# Side-chain edits in a minibinder against a phage KTSC domain protein

The target was a KTSC domain containing protein from an uncultured Caudovirales phage.

Target sequence: MTELIAKPIVKNKMWIVESEGTKVGNIMSVDEGGVVYLHDDQRETFPTIKILQKKYNIEFVKAEKPKKEKLDTYEVYGFPTNSAPQNQVLDVQRYLPIYTKGSKSKSFFCAGYYIIKFSSTWVRAYCPKLITLNRYEYQGPFKTQERMVEAMREANGQ

Starting binder: SRRELRRRLRKPTNLELADFVEIAYDIDPEDDNAPIYGFDFQKYAEEEPEDFDELLDYLIDYIQ

Here is the predicted structure of the unmutated complex.
Amino acid sequence: MTELIAKPIVKNKMWIVESEGTKVGNIMSVDEGGVVYLHDDQRETFPTIKILQKKYNIEFVKAEKPKKEKLDTYEVYGFPTNSAPQNQVLDVQRYLPIYTKGSKSKSFFCAGYYIIKFSSTWVRAYCPKLITLNRYEYQGPFKTQERMVEAMREANGQ
Amino acid sequence: SRRELRRRLRKPTNLELADFVEIAYDIDPEDDNAPIYGFDFQKYAEEEPEDFDELLDYLIDYIQ
């Protein structure tokens, strides 16, 4: 049997659906009390979450804290990443090790560990999107989580 | 302090919160139209303040 698990990201509003640990879709609540399921380039609307749950036999689990442990199996120009990289390039203007997660992917990612400034607080990031680094003040890339944490604590005055 | 971080993080824009959630949960959308970027966190905070506070607590735990 294929087991689908819906993990809440925004409680009661948004979920990621996984099959054996791999993201296969998203579920969103809508204002009318229904839900929308996005999967395989399809968009299905259901009057209730229970109807969606029954149709696909989805197990809904409790909200979890985000995980700090990250996989670093691959590298882009010596900086770690958790995906097999494609379209790798070193951005000489900013010295960023950029890649995509698929050959046709529209999203560019930056390998390594970073700290990013949100509303005067520096937070950790791993392999952030290039567009995110364009929006915020950041430091990095760092090659290790330990270097990133040191920088984060220093930047937050800790 | 945790209270100071919580205060600072209650004022971000919807875009900033979407970016923070995406980074913390490693959502990894293949495009910039991922559902989180269309979500109205300010409305969520007004309508479901306890659930919003729980989300903030999880995000604050992440940055420490």
């Amino acid at each position: 049997m294929t087991e689908l698990i819906a993990k809440p990201i925004v409680k009661n509003k948004m979920w990621i659906v996984e099959s054996e640990g791999t993201k296969v879709g998203n579920i969103m609540s809508v204002d009318e009390g229904g839900v929308v399921y996005l999967h395989d380039d399809q968009r299905e609307t259901f009057p209730t979450i229970k109807i969606l749950q029954k149709k696909y036999n989805i197990e809904f689990v409790k909200a979890e804290k985000p995980k700090k442990e990250k996989l670093d199996t691959y590298e882009v120009y010596g900086f770690p990443t958790n995906s097999a990289p494609q379209n790798q390039v070193l951005d000489v203007q900013r010295y960023l090790p950029i890649y995509t997660k698929g050959s046709k992917s529209k999203s560019f990612f930056c390998a390594g560990y970073y700290i990013i400034k949100f509303s005067s607080t520096w937070v950790r990031a791993y392999c952030p999107k290039l567009i995110t680094l364009n929006r915020y003040e950041y430091q990095g890339p760092f090659k290790t989580q330990e270097r990133m944490v040191e920088a984060m604590r220093e930047a937050n005055g800790q | 302090s945790r209270r100071e971080l919580r205060r600072r993080l209650r004022k971000p824009t919807n875009l900033e919160l979407a970016d923070f959630v995406e980074i913390a949960y490693d959502i990894d959308p293949e495009d910039d139209n991922a559902p989180i970027y269309g979500f109205d966190f300010q409305k969520y905070a007004e309508e479901e303040p306890e659930d919003f506070d729980e989300l903030l607590d999880y995000l604050i735990d992440y940055i420490q």

All structures and binding effects described here were inferred by computation, not observed in experiments.

## 1. R8Y, E16A and E30N

In the starting binder, R8 grazed target S119–T121, E16 rested against target Y136, and E30 hydrogen-bonded to target S105. The mutant came out far behind in the prediction. It could not be placed reliably on the target, leaving the responsible edit unknown.

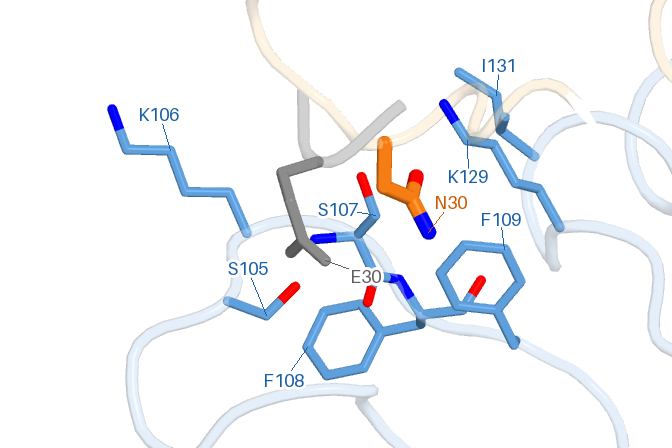
E30N laid onto the parent's pose near target S105, S107 and K129, with the old side chain gray, the new one orange and target residues blue. In every panel, a dashed line is a polar contact in that particular model; only those that persist from model to model count as bonds in the text.

## 2. R8S and E16R

These edits shortened R8, beside target S119–T121, and reversed the charge of E16, against target Y136. The calculation strongly disfavored the pair, again without a dependable pose. An arginine at 16 might have been repelled by nearby target R135.

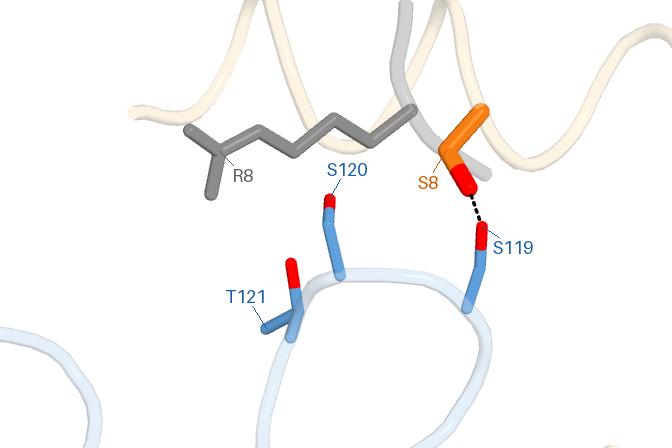
R8S beside target S119, S120 and T121.

## 3. F20L and E30Q

F20, in helix 2, lay against target F118 and V123, while loop residue E30 bonded to target S105. This mutant came out ahead in the prediction and became the parent. L20 retained F118, and Q30 met target K101 and bonded to S105 through its own backbone. Binder D26 and D28 gained salt bridges to target K101 and K129, so a better-seated loop may have contributed.

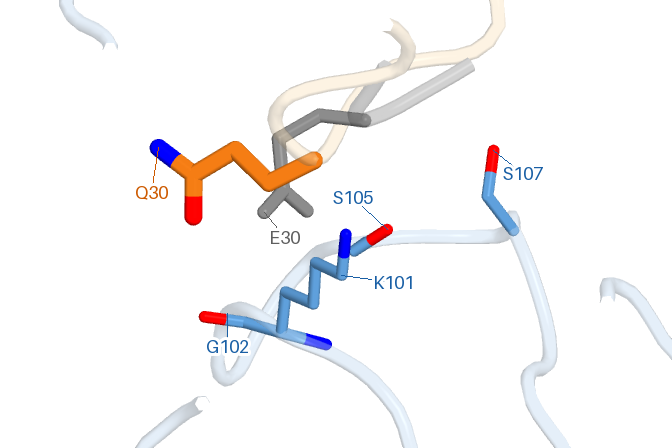
E30Q with target K101, G102, S105 and S107.

## 4. P29V and Q30E

P29 skimmed target N26 and K101, and Q30 contacted target K101 and S105. The calculation disfavored the mutant. V29 gained a backbone hydrogen bond to target K129, as proline cannot donate one, but E30 kept only S105. Binder A24 and Y25 also lost contacts with target P66 and E64, perhaps outweighing the gain.

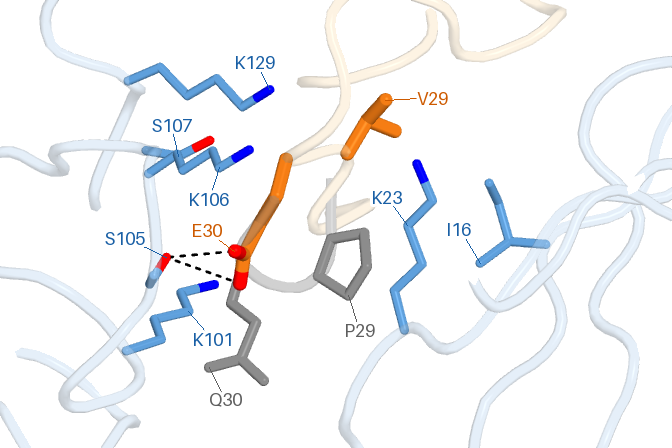
Q30E and P29V near target K101, S105 and K129, with the old binder laid onto the new pose.

## 5. L15R and A34D

L15 leaned on target R135, whereas A34 had no lasting partner. In the prediction, the mutant fell behind. D34 formed a salt bridge with target K23, but R15 brought a positive charge close to R135, where repulsion was a plausible cost.

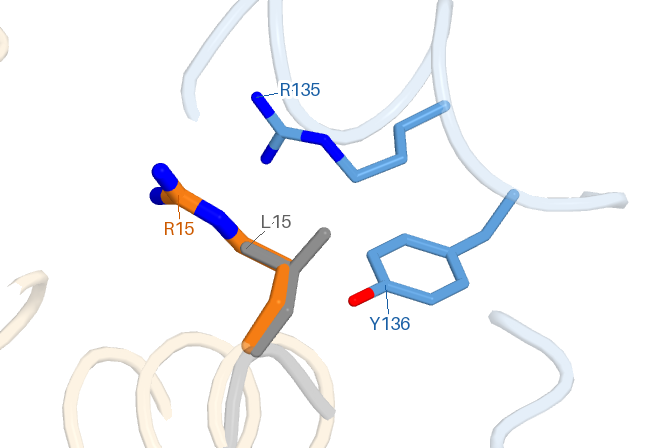
L15R beside target R135 and Y136.

## 6. Q30D and Y58E

Q30 touched target K101 and S105, and Y58, in helix 4, covered target A63–K65. The mutant finished about level in the prediction, and the parent was retained. D30 bonded to the backbone of target K106 and S107, while E58 kept only K65. Gains and losses may have cancelled.

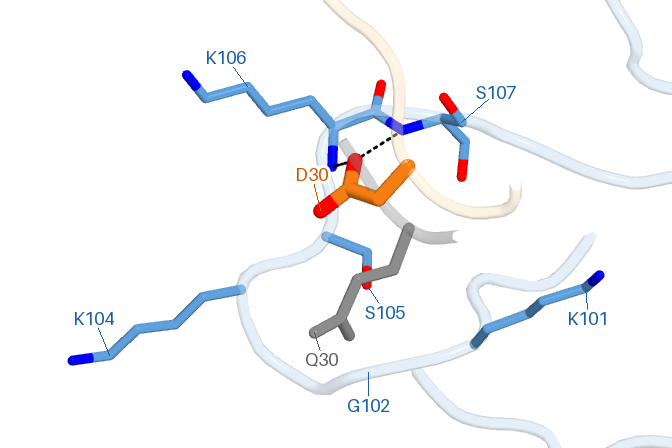
Q30D near target K101, S105, K106 and S107.

## 7. E16W and L20F

E16 sat against target Y136, and L20 against target F118. The calculation disfavored this pair of aromatic edits. W16 retained Y136 and F20 regained target V123, but binder D28 lost its salt bridge to target K129. The contacts offered no clear explanation.

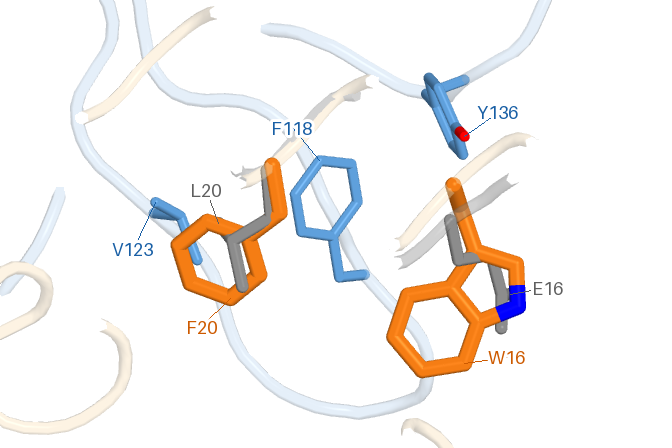
L20F and E16W with target F118, V123 and Y136.

## 8. P12L, P29V and K43R

P12 had no stable partner, P29 skimmed target N26 and K101, and K43 only brushed target D31. The mutant was favored by the calculation, and all three edits were carried forward. R43 formed a salt bridge with target D31, L12 approached target S119, and V29 lightly touched target K23 and K129. Binder L20 also reached target V123. The added charge pairing and packing may have helped, although no edit was isolated.

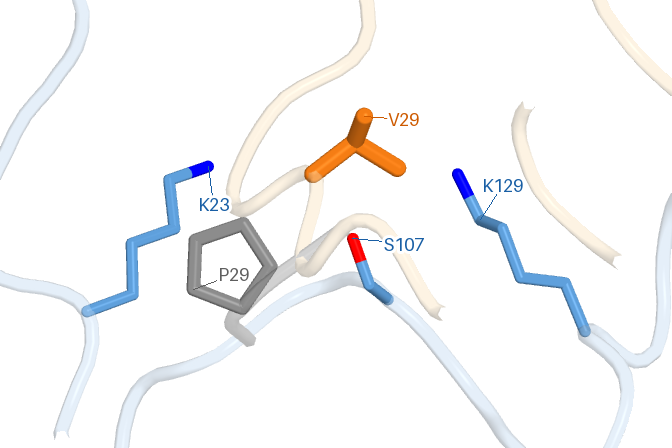
P29V near target K23, S107 and K129, with the old binder laid onto the new pose.

## 9. R8T and Y58F

R8 now hydrogen-bonded to target S120 and T121, and Y58 still covered target A63–K65. This mutant came out behind in the prediction. T8, probably too short for those bonds, made only glancing contacts. F58 shifted onto target K65 and P66, while binder A24 and Y25 lost P66.

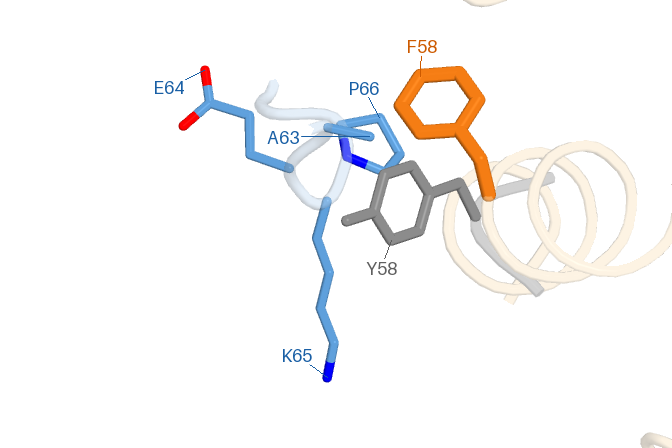
Y58F along target A63, E64, K65 and P66.

## 10. I23W and F39E

I23 nestled against target F118 and A125, and F39 against target V10 and K13. The prediction put the mutant far behind, with no trustworthy pose. Tryptophan may have overfilled the first site, or glutamate may have been too polar for the second.

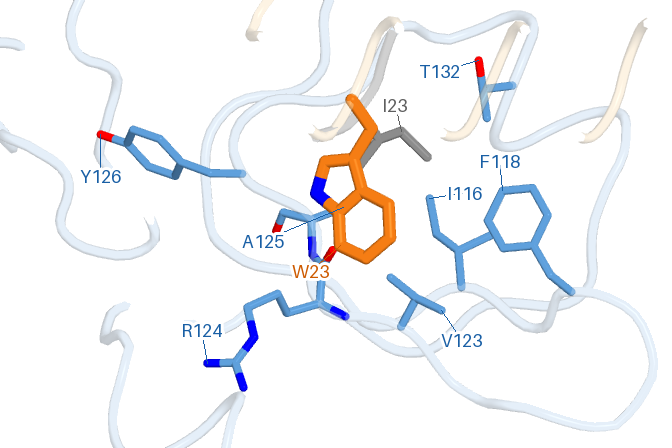
I23W laid onto the parent's pose among target I116, F118, V123 and A125.

## 11. D28W and Y62L

The backbone of D28 bonded to target K23. Y62 lay against target P66, V123 and R124, also hydrogen-bonding to R124. The mutant was heavily disfavored by the calculation, and its placement was uncertain. Leucine lacks tyrosine's ring and hydroxyl, a plausible cost, though a bulky W28 could also have disturbed the loop.

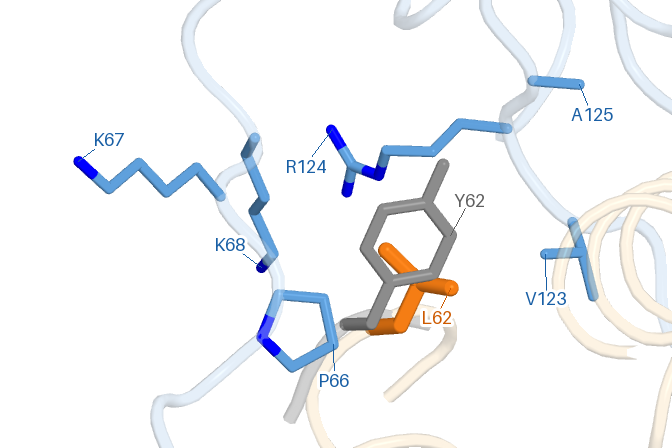
Y62L laid onto the parent's pose near target P66, V123 and R124.

## 12. F39M and Y58N

F39 contacted target V10 and K13, and Y58 spanned target A63–K65. The prediction placed this mutant ahead, making it the parent. M39 kept K13 and reached target M28, while N58 only grazed K65 and P66. Binder D31 and Y37 gained hydrogen bonds to target S107 and K129. Flexible methionine may have let the loop settle more closely.

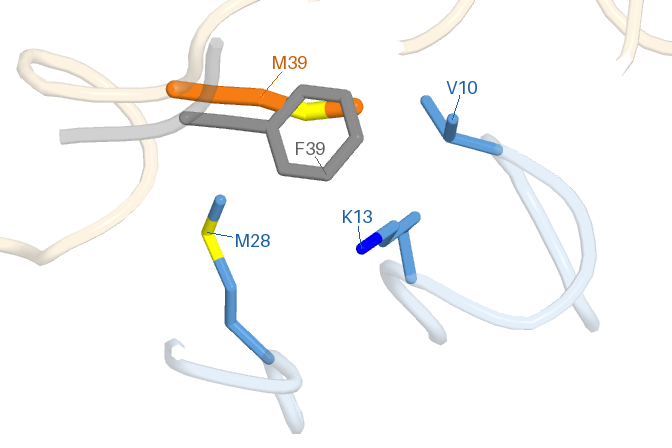
F39M with target V10, K13 and M28.

## 13. L20F, D32E and Y37F

L20 touched target F118 and V123. D32 bonded to target S107, met I131 and paired with K129, to which binder Y37 also hydrogen-bonded. The calculation disfavored the mutant. F20 kept the same partners, but the longer E32 traded S107 and K129 for target R135, and F37 lacked the bonding hydroxyl. Disruption around K129 was a likely cause.

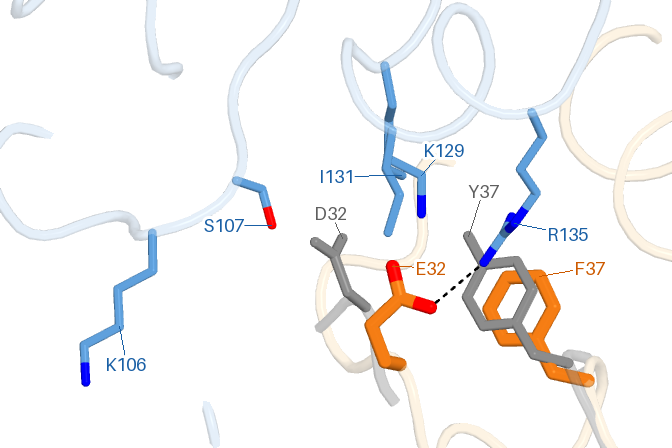
D32E and Y37F near target S107, K129, I131 and R135.

## 14. R8I and D19E

R8 bonded to target S120 and T121. D19 lay against target F118 and T132, paired with R135 and bonded to Y136. The mutant trailed far behind in the prediction. E19 retained those partners and added a bond to T132, but I8 merely rested on T121. Binder A24 and Q64 lost contacts with target P66 and K68, suggesting that the edits had shifted the binder.

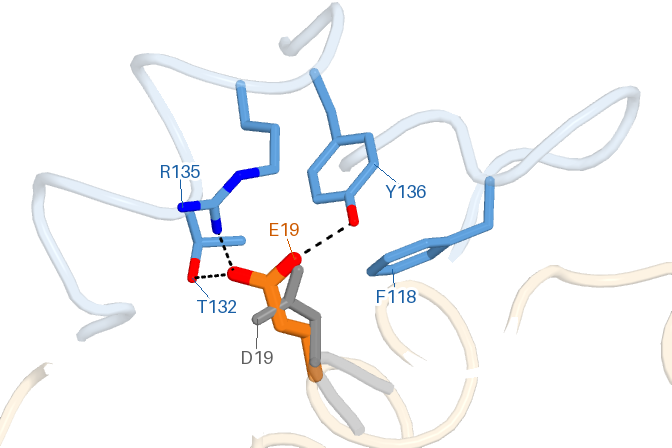
D19E among target F118, T132, R135 and Y136.

## 15. E22L, Q30D and N58D

E22 lay against target K129, Q30 bonded to target S105 and S107, and N58 grazed target K65 and P66. The calculation showed no clear preference, so the parent stayed. L22 had no persistent partner and D30 kept only S107, losses that a salt bridge from D58 to K65 may have offset.

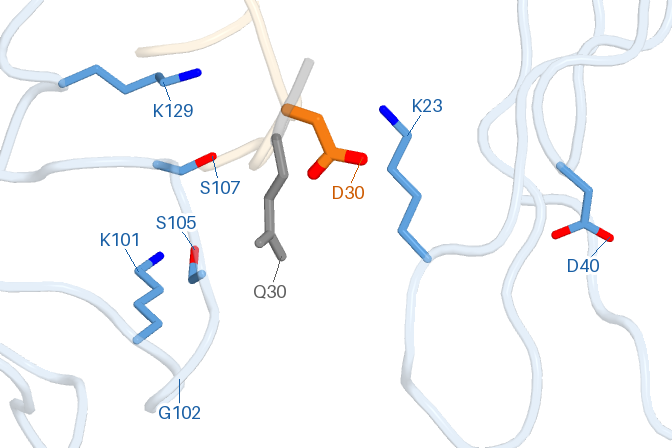
Q30D near target K101, S105, S107 and K129.

## 16. E22G, Y25F and D26N

E22 contacted target K129, Y25 lay against target I9 and P66, and D26 formed a salt bridge and backbone bond with target K23. The calculation strongly disfavored the combination. G22 lost its partner, F25 kept only P66, and N26 just brushed target N82. The lost charge pairing probably mattered, and glycine may have loosened helix 2.

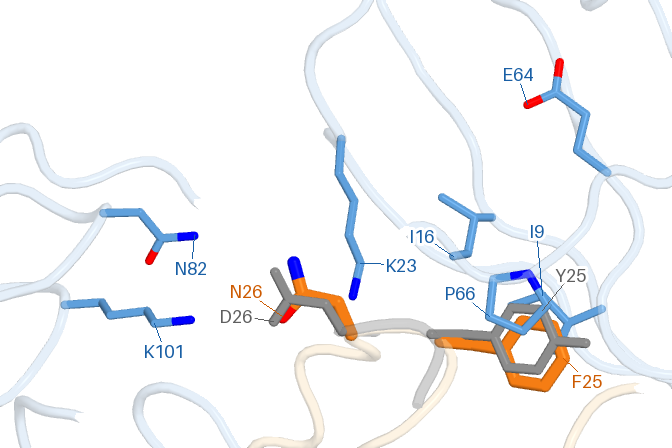
Y25F and D26N near target I9, K23, P66 and N82.

## 17. A24R and D61E

A24 sat against target P66, while D61 paired with target K65 and bonded through its backbone to target K68. This mutant came out far behind in the prediction. E61 kept the salt bridge but lost K68, R24 only skirted P66 and K67, and binder Y62 lost P66. Arginine was perhaps too large and too positive for this lysine-rich loop.

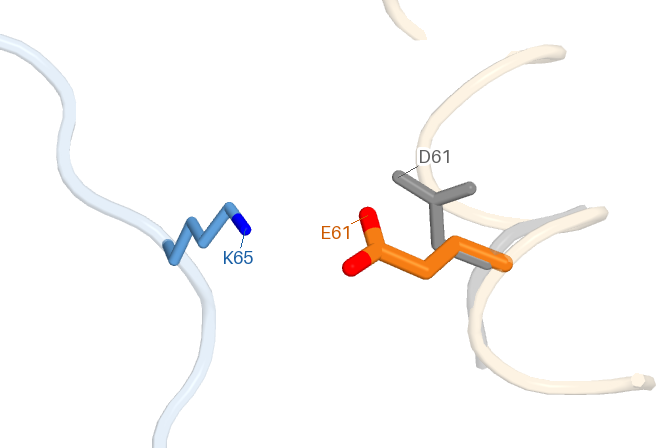
D61E beside target K65.

## What the predictions favor at this target

The best design was mutant 12, carrying P12L, F20L, P29V, E30Q, F39M, K43R and Y58N. It came out far ahead of the starting binder in the prediction, with a confidently modelled interface.

Final binder: SRRELRRRLRKLTNLELADLVEIAYDIDVQDDNAPIYGMDFQRYAEEEPEDFDELLDNLIDYIQ

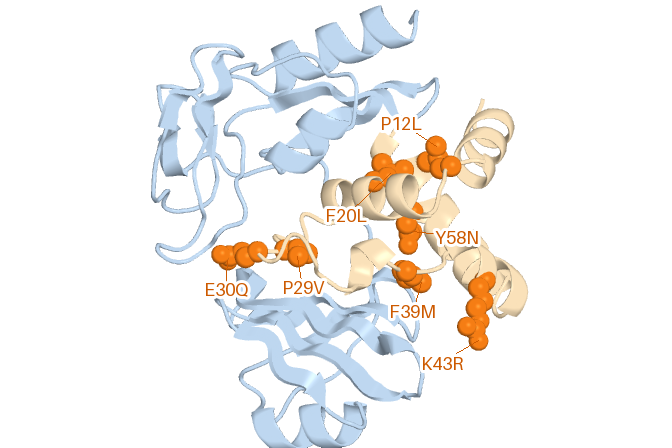
The final complex, with the target pale blue, the binder pale orange and side chains that differ from the start as orange spheres.

Because edits were always combined, preferences at single positions remain inferences. The predictions favored moderately sized nonpolar residues, binder L20 and I23, against target F118, V123 and A125. They also favored a small A24 and the tyrosines Y25 and Y62 around target P66, and a flexible, nonpolar M39 by target K13 and M28.

Around these patches, the favored design met basic target residues with short acids: binder D19 paired with R135, D26 with K23, D28 with K101, D32 with K129 and D61 with K65. Binder R8, Q30 and Y37 supplied hydrogen bonds to target S120/T121, S105/S107 and K129, respectively. Position 58 tolerated smaller polar or acidic residues.

The calculation disfavored every mutant that replaced binder R8 or E16, lengthened D19, D32 or D61, restored F20, or added bulk at 23, 24 or 28. The predictions also argued against placing positive charge beside target R135 or the K65–K68 loop.